Mutating a minibinder against a purine NTP pyrophosphatase

The target is a non-canonical purine NTP pyrophosphatase from Actinomycetes.

Target sequence: MSQPATGTNRILLASENPIKLEEVAAVFPGVEPAAVELTEIQSTDVQVVVEHKLDQVAQLDLPAPVLVEDTGLFVESWNGLPGALVKWFVEGMGAQRLKEAALPPGAPAGATAVSAVGIAWRGERQVWTGRTEGRLIDARGGLGGWTPVFEVADTGRTLGEMSFADRMRWTMRRAPLEHARAWLRDRGHHH

Starting binder: SVELSPEAWRHLEALLRRKGSDDDEGAADADGDGADNPLASMSLEEINEFIRELAEYFQSQQQQ

Predicted structure:
Amino acid sequence: MSQPATGTNRILLASENPIKLEEVAAVFPGVEPAAVELTEIQSTDVQVVVEHKLDQVAQLDLPAPVLVEDTGLFVESWNGLPGALVKWFVEGMGAQRLKEAALPPGAPAGATAVSAVGIAWRGERQVWTGRTEGRLIDARGGLGGWTPVFEVADTGRTLGEMSFADRMRWTMRRAPLEHARAWLRDRGHHH
Amino acid sequence: SVELSPEAWRHLEALLRRKGSDDDEGAADADGDGADNPLASMSLEEINEFIRELAEYFQSQQQQ
């Protein structure tokens, strides 16, 4: 295969979510949102959601590698709920009320943020997951969604209040994105 | 064996049918469309009962 310098080192993300784009760009500089419309099935399992997204983008045979991603919050006191449904819980009740509902007196406060990242390129595909352990606390910070109530283990800070640099150290997306980058490099697509 | 009540099943089904936004931890406010999101119209007590029922249900399915 010829050197990537004769083609673009383009990489696409099937999302216009600015938080996702920002974090993906830290691993894949110059990532662009793909101009695609995907349906999303609803599941507690982030991998199930990502596989469904990946089924759709793989059939489009786009001219660059395409990343898909889904994130969930898995709450110990709720036996792992809501998982990938967390966005609807936040939409319906807000982050602070979610924390209050999950942590009646005596409830364990633990939670895990999980990301699944999938990639499709030239008829091949793969999925990886990453996780960040933490706990639910009263909201601090303003990044958005559930991030203000998720305190990252051993940091004393929520994802919602971290600077971007610190968030990239702890984000559940980092490890699966780095695996995706290695997967592409093994296939001659350098980032 | 643990089964969801008809009410809990109806609420879960409503969440499962929501059309996705790719906003997993983004700027979703508590301003959701109440007609389509059952959690928006529940009291905190109702939410707790719903979630507790779901948690017991999913745990029983995992233990087989």

Binding was never measured here, so every structure and outcome below is a computed prediction.

Are R18E, E25Q and L39M together tolerated without loss of predicted affinity?

Result: No, predicted affinity falls sharply, and the binder finds no reliable pose. In the starting design, its loop residues Arg18 and Glu25 form salt bridges with the target's Glu91 and Arg173, while Leu39 rests on target Phe89 and Gly92. Reversing one charge and erasing another could be costly, but the three mutations cannot be judged separately.

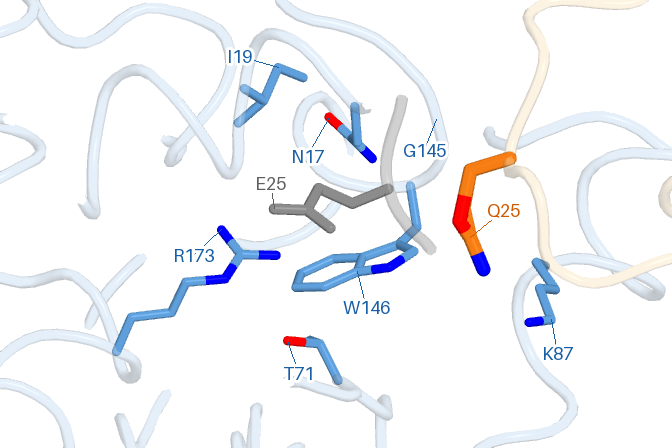
E25Q overlaid on the earlier pose near target Ile19, Trp146 and Arg173, with the old side chain gray, the new one orange and target residues blue. Only one of the repeated predictions is pictured each time, with dashes for its possible hydrogen bonds; the text counts only contacts that most of the models share.

If G20E, A40L and L44M went into the binder, would the modelled complex be more or less stable?

Result: Much less stable, with no dependable pose. Originally, binder Gly20 grazes target Trp88, Ala40 sits against target Gly92, and Leu44 meets target Ala101. Larger side chains at the two small loop positions may crowd the interface.

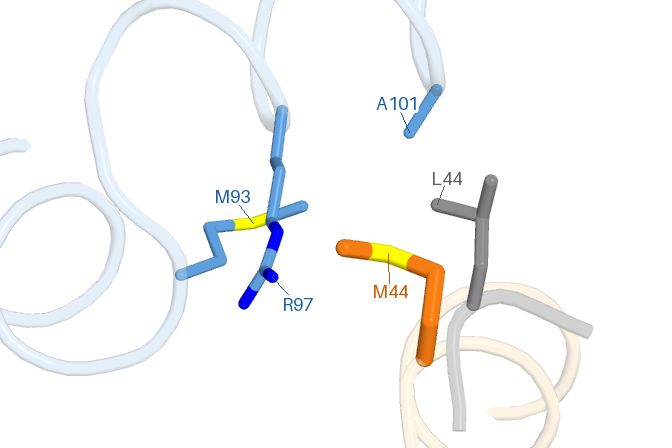
L44M beside target Met93, Arg97 and Ala101.

Would you call D22F with M42E and F58Y a gain or a loss for predicted binding?

Result: Seemingly a large loss. The binder's Asp22 hydrogen-bonds to target Ser15 and pairs with target Lys20 and Lys53, which a phenyl ring cannot do. Binder Met42 only skims target Arg97, and Phe58 lies on target Leu81. The variant has no trustworthy pose from which to read new contacts.

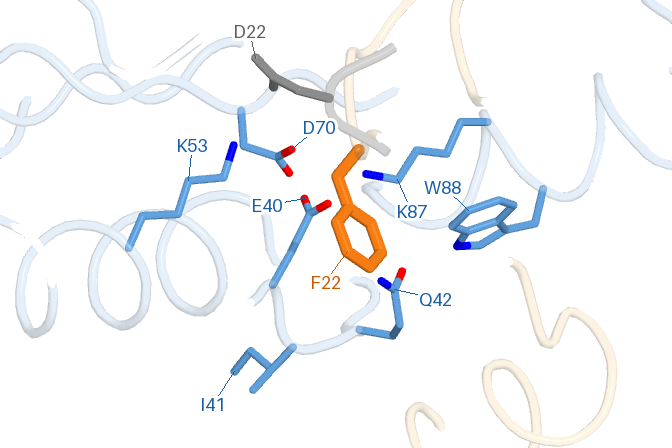
D22F overlaid on the earlier pose near target Glu40, Lys53 and Lys87.

Is E25W tolerated without loss of predicted affinity?

Result: Yes, predicted affinity is about unchanged, and the starting design remains the current lead. Binder Trp25 keeps target Ile19 and reaches Gly144, but gives up Trp146, Thr147 and the Arg173 salt bridge. The large ring may compensate through packing; in any case, that salt bridge appears dispensable here.

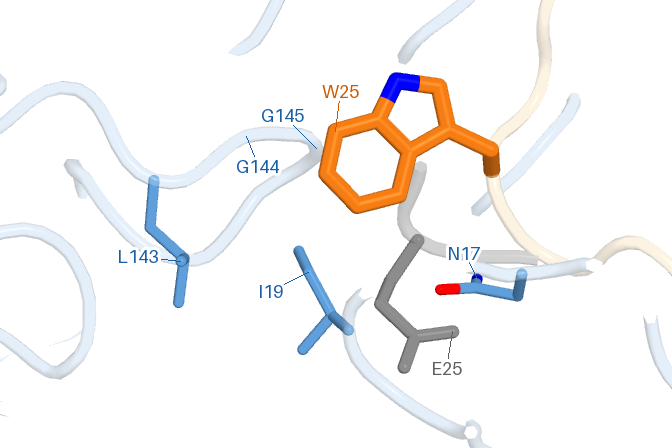
E25W near target Ile19 and Gly144, with the old binder overlaid on the new pose.

If A40V went in, would the modelled complex be more or less stable?

Result: About equally stable, so the mutation is not kept. Binder Ala40 packs against target Gly92, whereas valine only brushes Glu91 and Gly92. Elsewhere, binder Ser21 picks up target Glu40 and Trp88. The extra hydrophobic bulk finds little to cover.

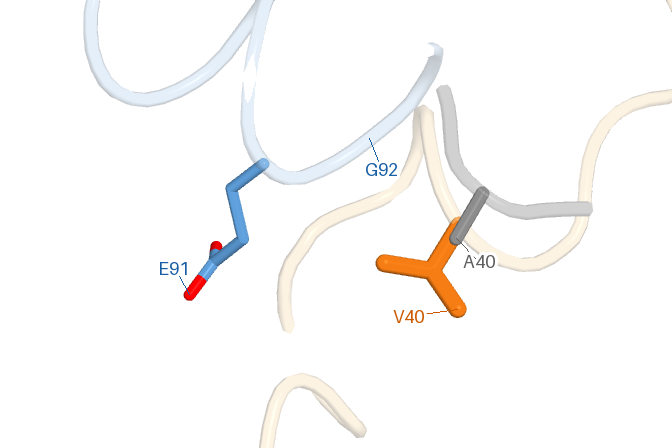
A40V beside target Glu91 and Gly92.

In your view, do L15R, A30S and N48G add up to a gain or a loss for predicted binding?

Result: Seemingly a large loss, leaving no reliable pose. Beforehand, binder Leu15 lightly touches target Gln42, Trp88 and Phe89, Ala30 has no steady partner, and Asn48 meets target Ala101. A charge beside those rings might be unwelcome, and glycine might loosen the binder's third helix.

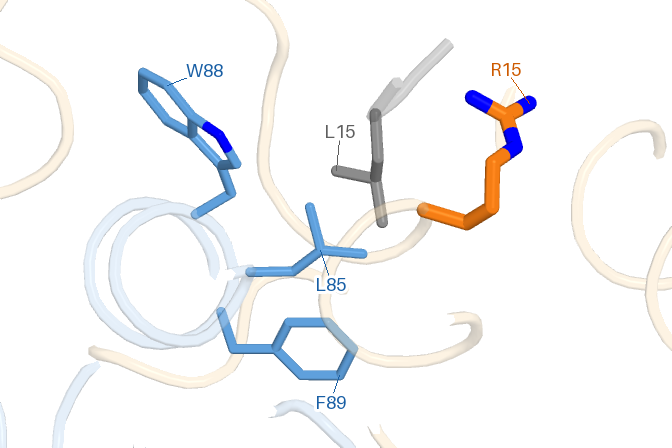
L15R overlaid on the earlier pose near target Leu85, Trp88 and Phe89.

Is L44F tolerated without loss of predicted affinity?

Result: Yes, and predicted affinity even improves, making this the current lead. From the binder's third helix, leucine reaches only target Ala101, while phenylalanine covers Arg97, Glu100 and Ala101. The broader ring probably benefits from lying against the carbon stems of those charged side chains. Since the mutation comes alone, it earns the credit.

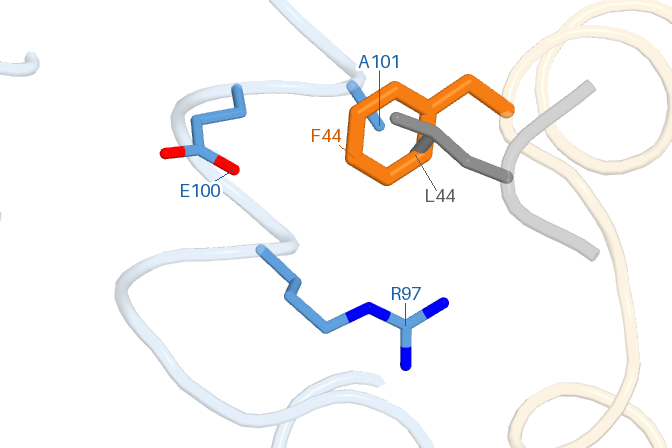
L44F against target Arg97, Glu100 and Ala101.

If D24E, F44L and N48H went into the current lead, would the modelled complex be more or less stable?

Result: Less stable. Binder Leu44 retreats to target Ala101 alone, undoing a known gain. His48 loses the hydrogen bonds that Asn48 makes to target Trp78 and the Ala101 backbone. In the loop, Glu24 keeps the salt bridge to target Lys20 but loses the one to Lys87, along with the hold on Thr71.

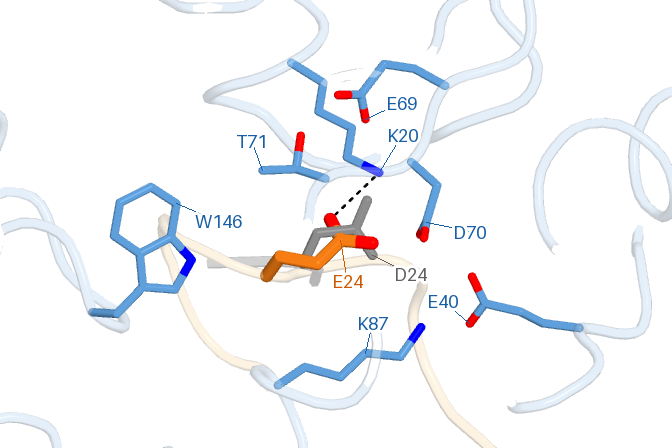
D24E among target Lys20, Asp70, Thr71 and Lys87.

Would you judge L15R with K19R and D24F a gain or a loss for predicted binding?

Result: Seemingly a loss. The arginines at binder positions 15 and 19 give up light contacts with target Trp88. Phe24 lands on that tryptophan, abandoning the aspartate's bonds to target Lys20, Lys87, Thr71 and Trp146. Binder Arg18 also loses target Trp88 and Glu91, which suggests a wider rearrangement of the loop.

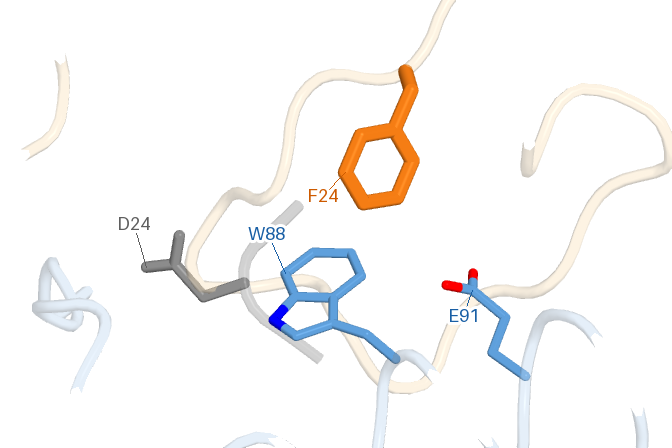
D24F near target Trp88 and Glu91, with the old binder overlaid on the new pose.

Are D23G, D24E and E25D together tolerated without loss of predicted affinity?

Result: Yes, with predicted affinity about unchanged, and the current lead stays. Binder Gly23 and Glu24 merely graze target Asn17, and Asp25 retains only target Ile19. The salt bridges from positions 24 and 25 are gone, while binder Leu54 gains target Leu81. These contacts do not readily explain so little change.

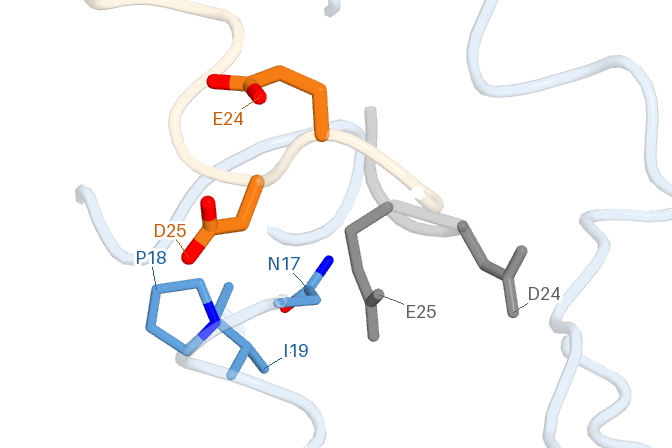
D24E and E25D near target Asn17, Pro18 and Ile19, with the old binder overlaid on the new pose.

If E25V, G32R and N37D went in, would the modelled complex be more or less stable?

Result: Less stable. Binder Val25 loses all of the glutamate's partners, and Arg32 gives up a faint contact with target Glu91. Asp37 stays on target Gly92 but lacks the asparagine's hydrogen bonds to Glu91 and the Trp88 backbone. Aspartate cannot donate those bonds, and its charge may be repelled by Glu91.

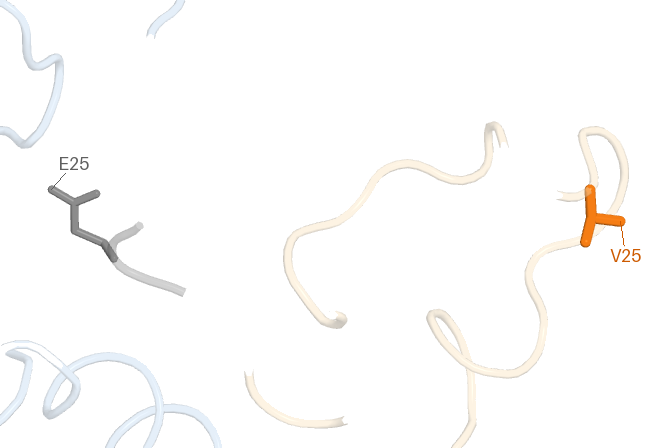
E25V with the old binder overlaid on the new pose and no target residue close enough to draw.

Do R18L, K19P and I51V strike you as a gain or a loss for predicted binding?

Result: Seemingly neither, so none is carried forward. Binder Leu18 still packs against target Trp88, though the Glu91 salt bridge disappears, and Pro19 grazes Trp88 as lysine does. In the third helix, Val51 keeps isoleucine's partners, target Trp78, Leu81 and Phe89. Preserved hydrophobic packing may be what keeps the design level.

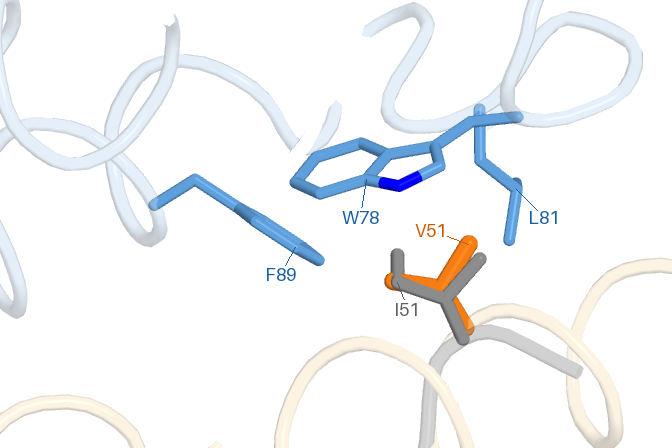
I51V against target Trp78, Leu81 and Phe89.

Are S21A, N37G and I47V together tolerated without loss of predicted affinity?

Result: No, predicted affinity drops steeply. Binder Ala21 loses a backbone hydrogen bond to target Lys87, and Gly37 loses the bonds to target Trp88 and Glu91. Val47 keeps target Trp78 and Met93 and adds Ala101. Glycine may leave the loop too mobile, but the contacts do not account for the size of the drop.

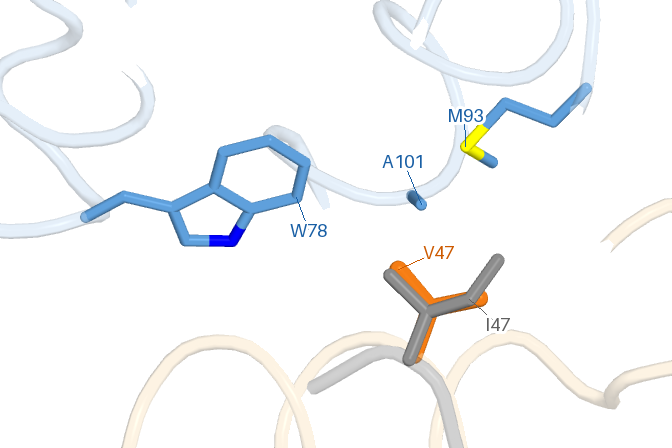
I47V beside target Trp78, Met93 and Ala101.

If A28K, N37S and I51V went in, would the modelled complex be more or less stable?

Result: More stable, and this design becomes the current lead. Binder Lys28 has no steady partner, Ser37 trades the asparagine's hydrogen bonds for a light touch on target Gly92, and Val51 keeps the same hydrophobic neighbours. The new contacts arise in the binder's first helix, where Leu15 settles onto target Trp88 and Phe89, and Leu16 onto Trp88. That packing may explain the gain, though no single mutation can claim it.

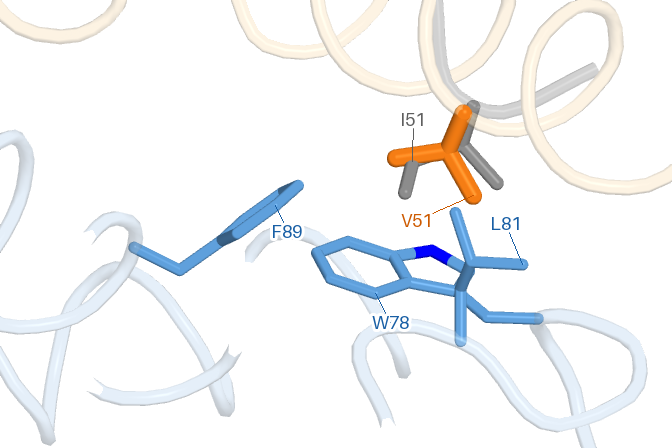
I51V beside target Trp78, Leu81 and Phe89.

Would you expect R17A with G20A and A30P to be a gain or a loss for binding?

Result: Seemingly a predicted gain, and all three pass into the current lead. Binder Ala20 packs against target Lys87 and Trp88, where glycine has no steady contact. Position 17 has no partner before or after, and Pro30 leaves target Gly144 to brush Glu91. Binder Arg18 and Asp23 gain hydrogen bonds to target Trp88 and Asn17, respectively. The added methyl and a stiffer loop are plausible contributors.

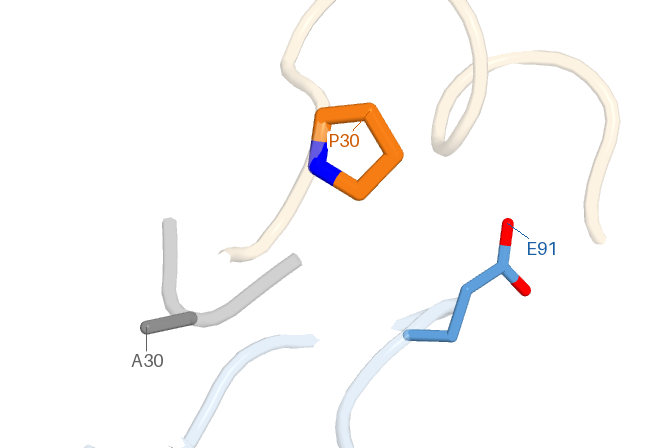
A30P near target Glu91, with the old binder overlaid on the new pose.

Are E25D, P30A and A40L together tolerated without loss of predicted affinity?

Result: No, the predicted loss is large. Binder Asp25 loses target Ile19, Gly145, Trp146, Thr147 and Arg173, and Ala30 has no steady partner. Leu40 only skims target Gly92, Met93 and Arg97, while binder Leu39 and Ile47 lose packing nearby. E25D also appears in an earlier neutral design, so the shorter acid may not be the whole cause.

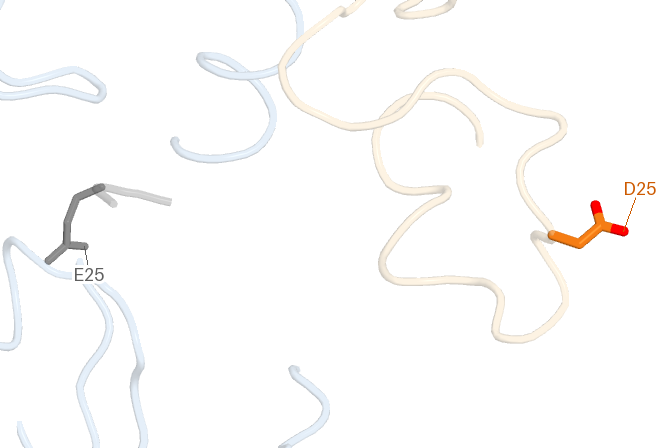
E25D with the old binder overlaid on the new pose and no target residue within drawing range.

If D23G went in, would the modelled complex be more or less stable?

Result: About equally stable, and the current lead keeps its aspartate. Binder Asp23 packs against target Asn17 and hydrogen-bonds to it, while glycine still bonds to Asn17 through the backbone. The side chain therefore seems optional.

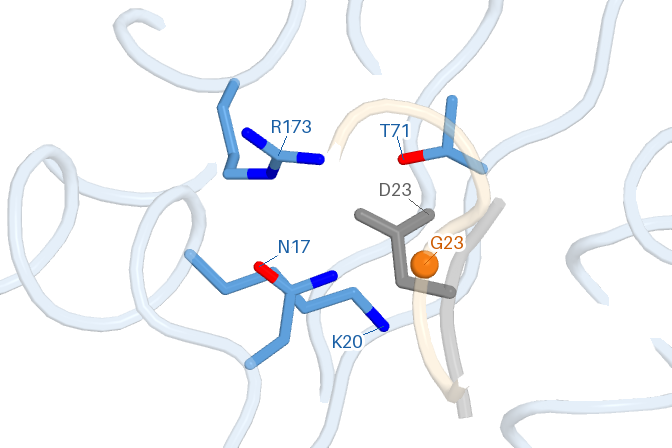
D23G near target Asn17, Lys20, Thr71 and Arg173.

Would you call S21W with F44P and F58Y a gain or a loss for predicted binding?

Result: Seemingly a loss. Binder Trp21 only grazes target Lys87, as serine does, and Tyr58 adds target Leu81 to its contacts with Thr44 and Leu85. Pro44 keeps target Ala101 but loses Glu100, and binder Asn48 loses its bond to the Ala101 backbone. Removing the ring at position 44 is a likely contributor.

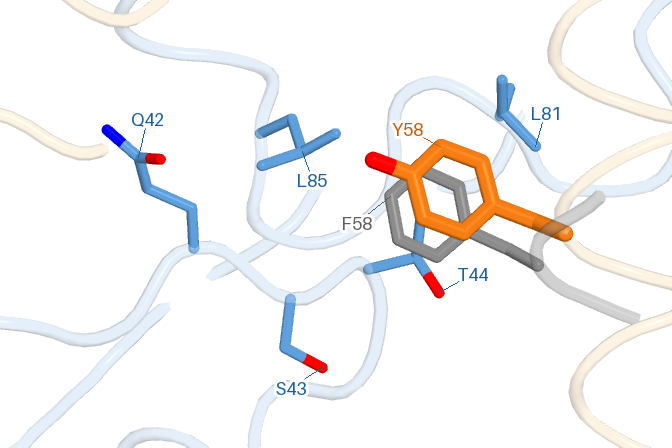
F58Y beside target Thr44, Leu81 and Leu85.

The best design overall carries R17A, G20A, A28K, A30P, N37S, L44F and I51V. It is predicted to bind far better than the start, with a confidently modelled interface.

Final binder: SVELSPEAWRHLEALLARKASDDDEGAKDPDGDGADSPLASMSFEEINEFVRELAEYFQSQQQQ

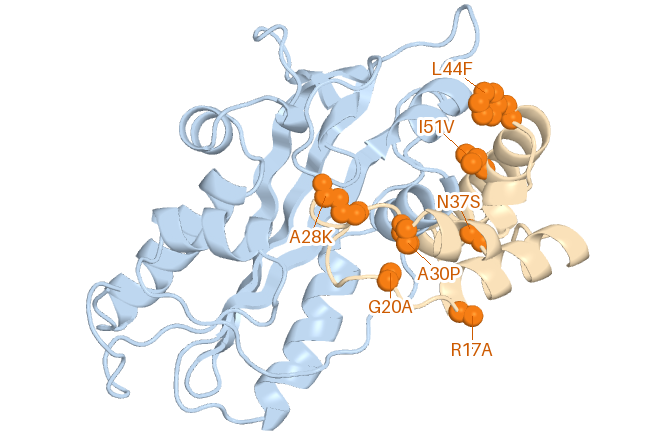
The final complex, with the target pale blue, the binder pale orange and the side chains that differ from the start as orange spheres.

What, then, does this target want? The predictions favor a hydrophobic face on the binder's third helix, with Ile47, Val51, Leu54, Ala55 and Phe58 covering target Trp78, Leu81, Leu85, Phe89 and Met93. The clearest single preference is phenylalanine at binder position 44, over target Glu100 and Ala101. Nearby, binder Asn48 supplies hydrogen bonds to target Trp78 and Ala101. Around target Trp88 and Phe89, the favored binder has leucines at 15, 16 and 39 and a small alanine at 20, with serine at 37 against target Gly92.

The binder's acidic loop contributes Asp22 at target Ser15 and Glu25 at target Arg173, although positions 23 to 25 accept some substitutions at little predicted cost. The predictions argue against arginine at binder position 15, leucine at 40, tyrosine at 58, and replacing Phe44, Asn48 or Asp22. Apart from the preference for Phe44 over leucine, these warnings come from combined mutations and remain tentative.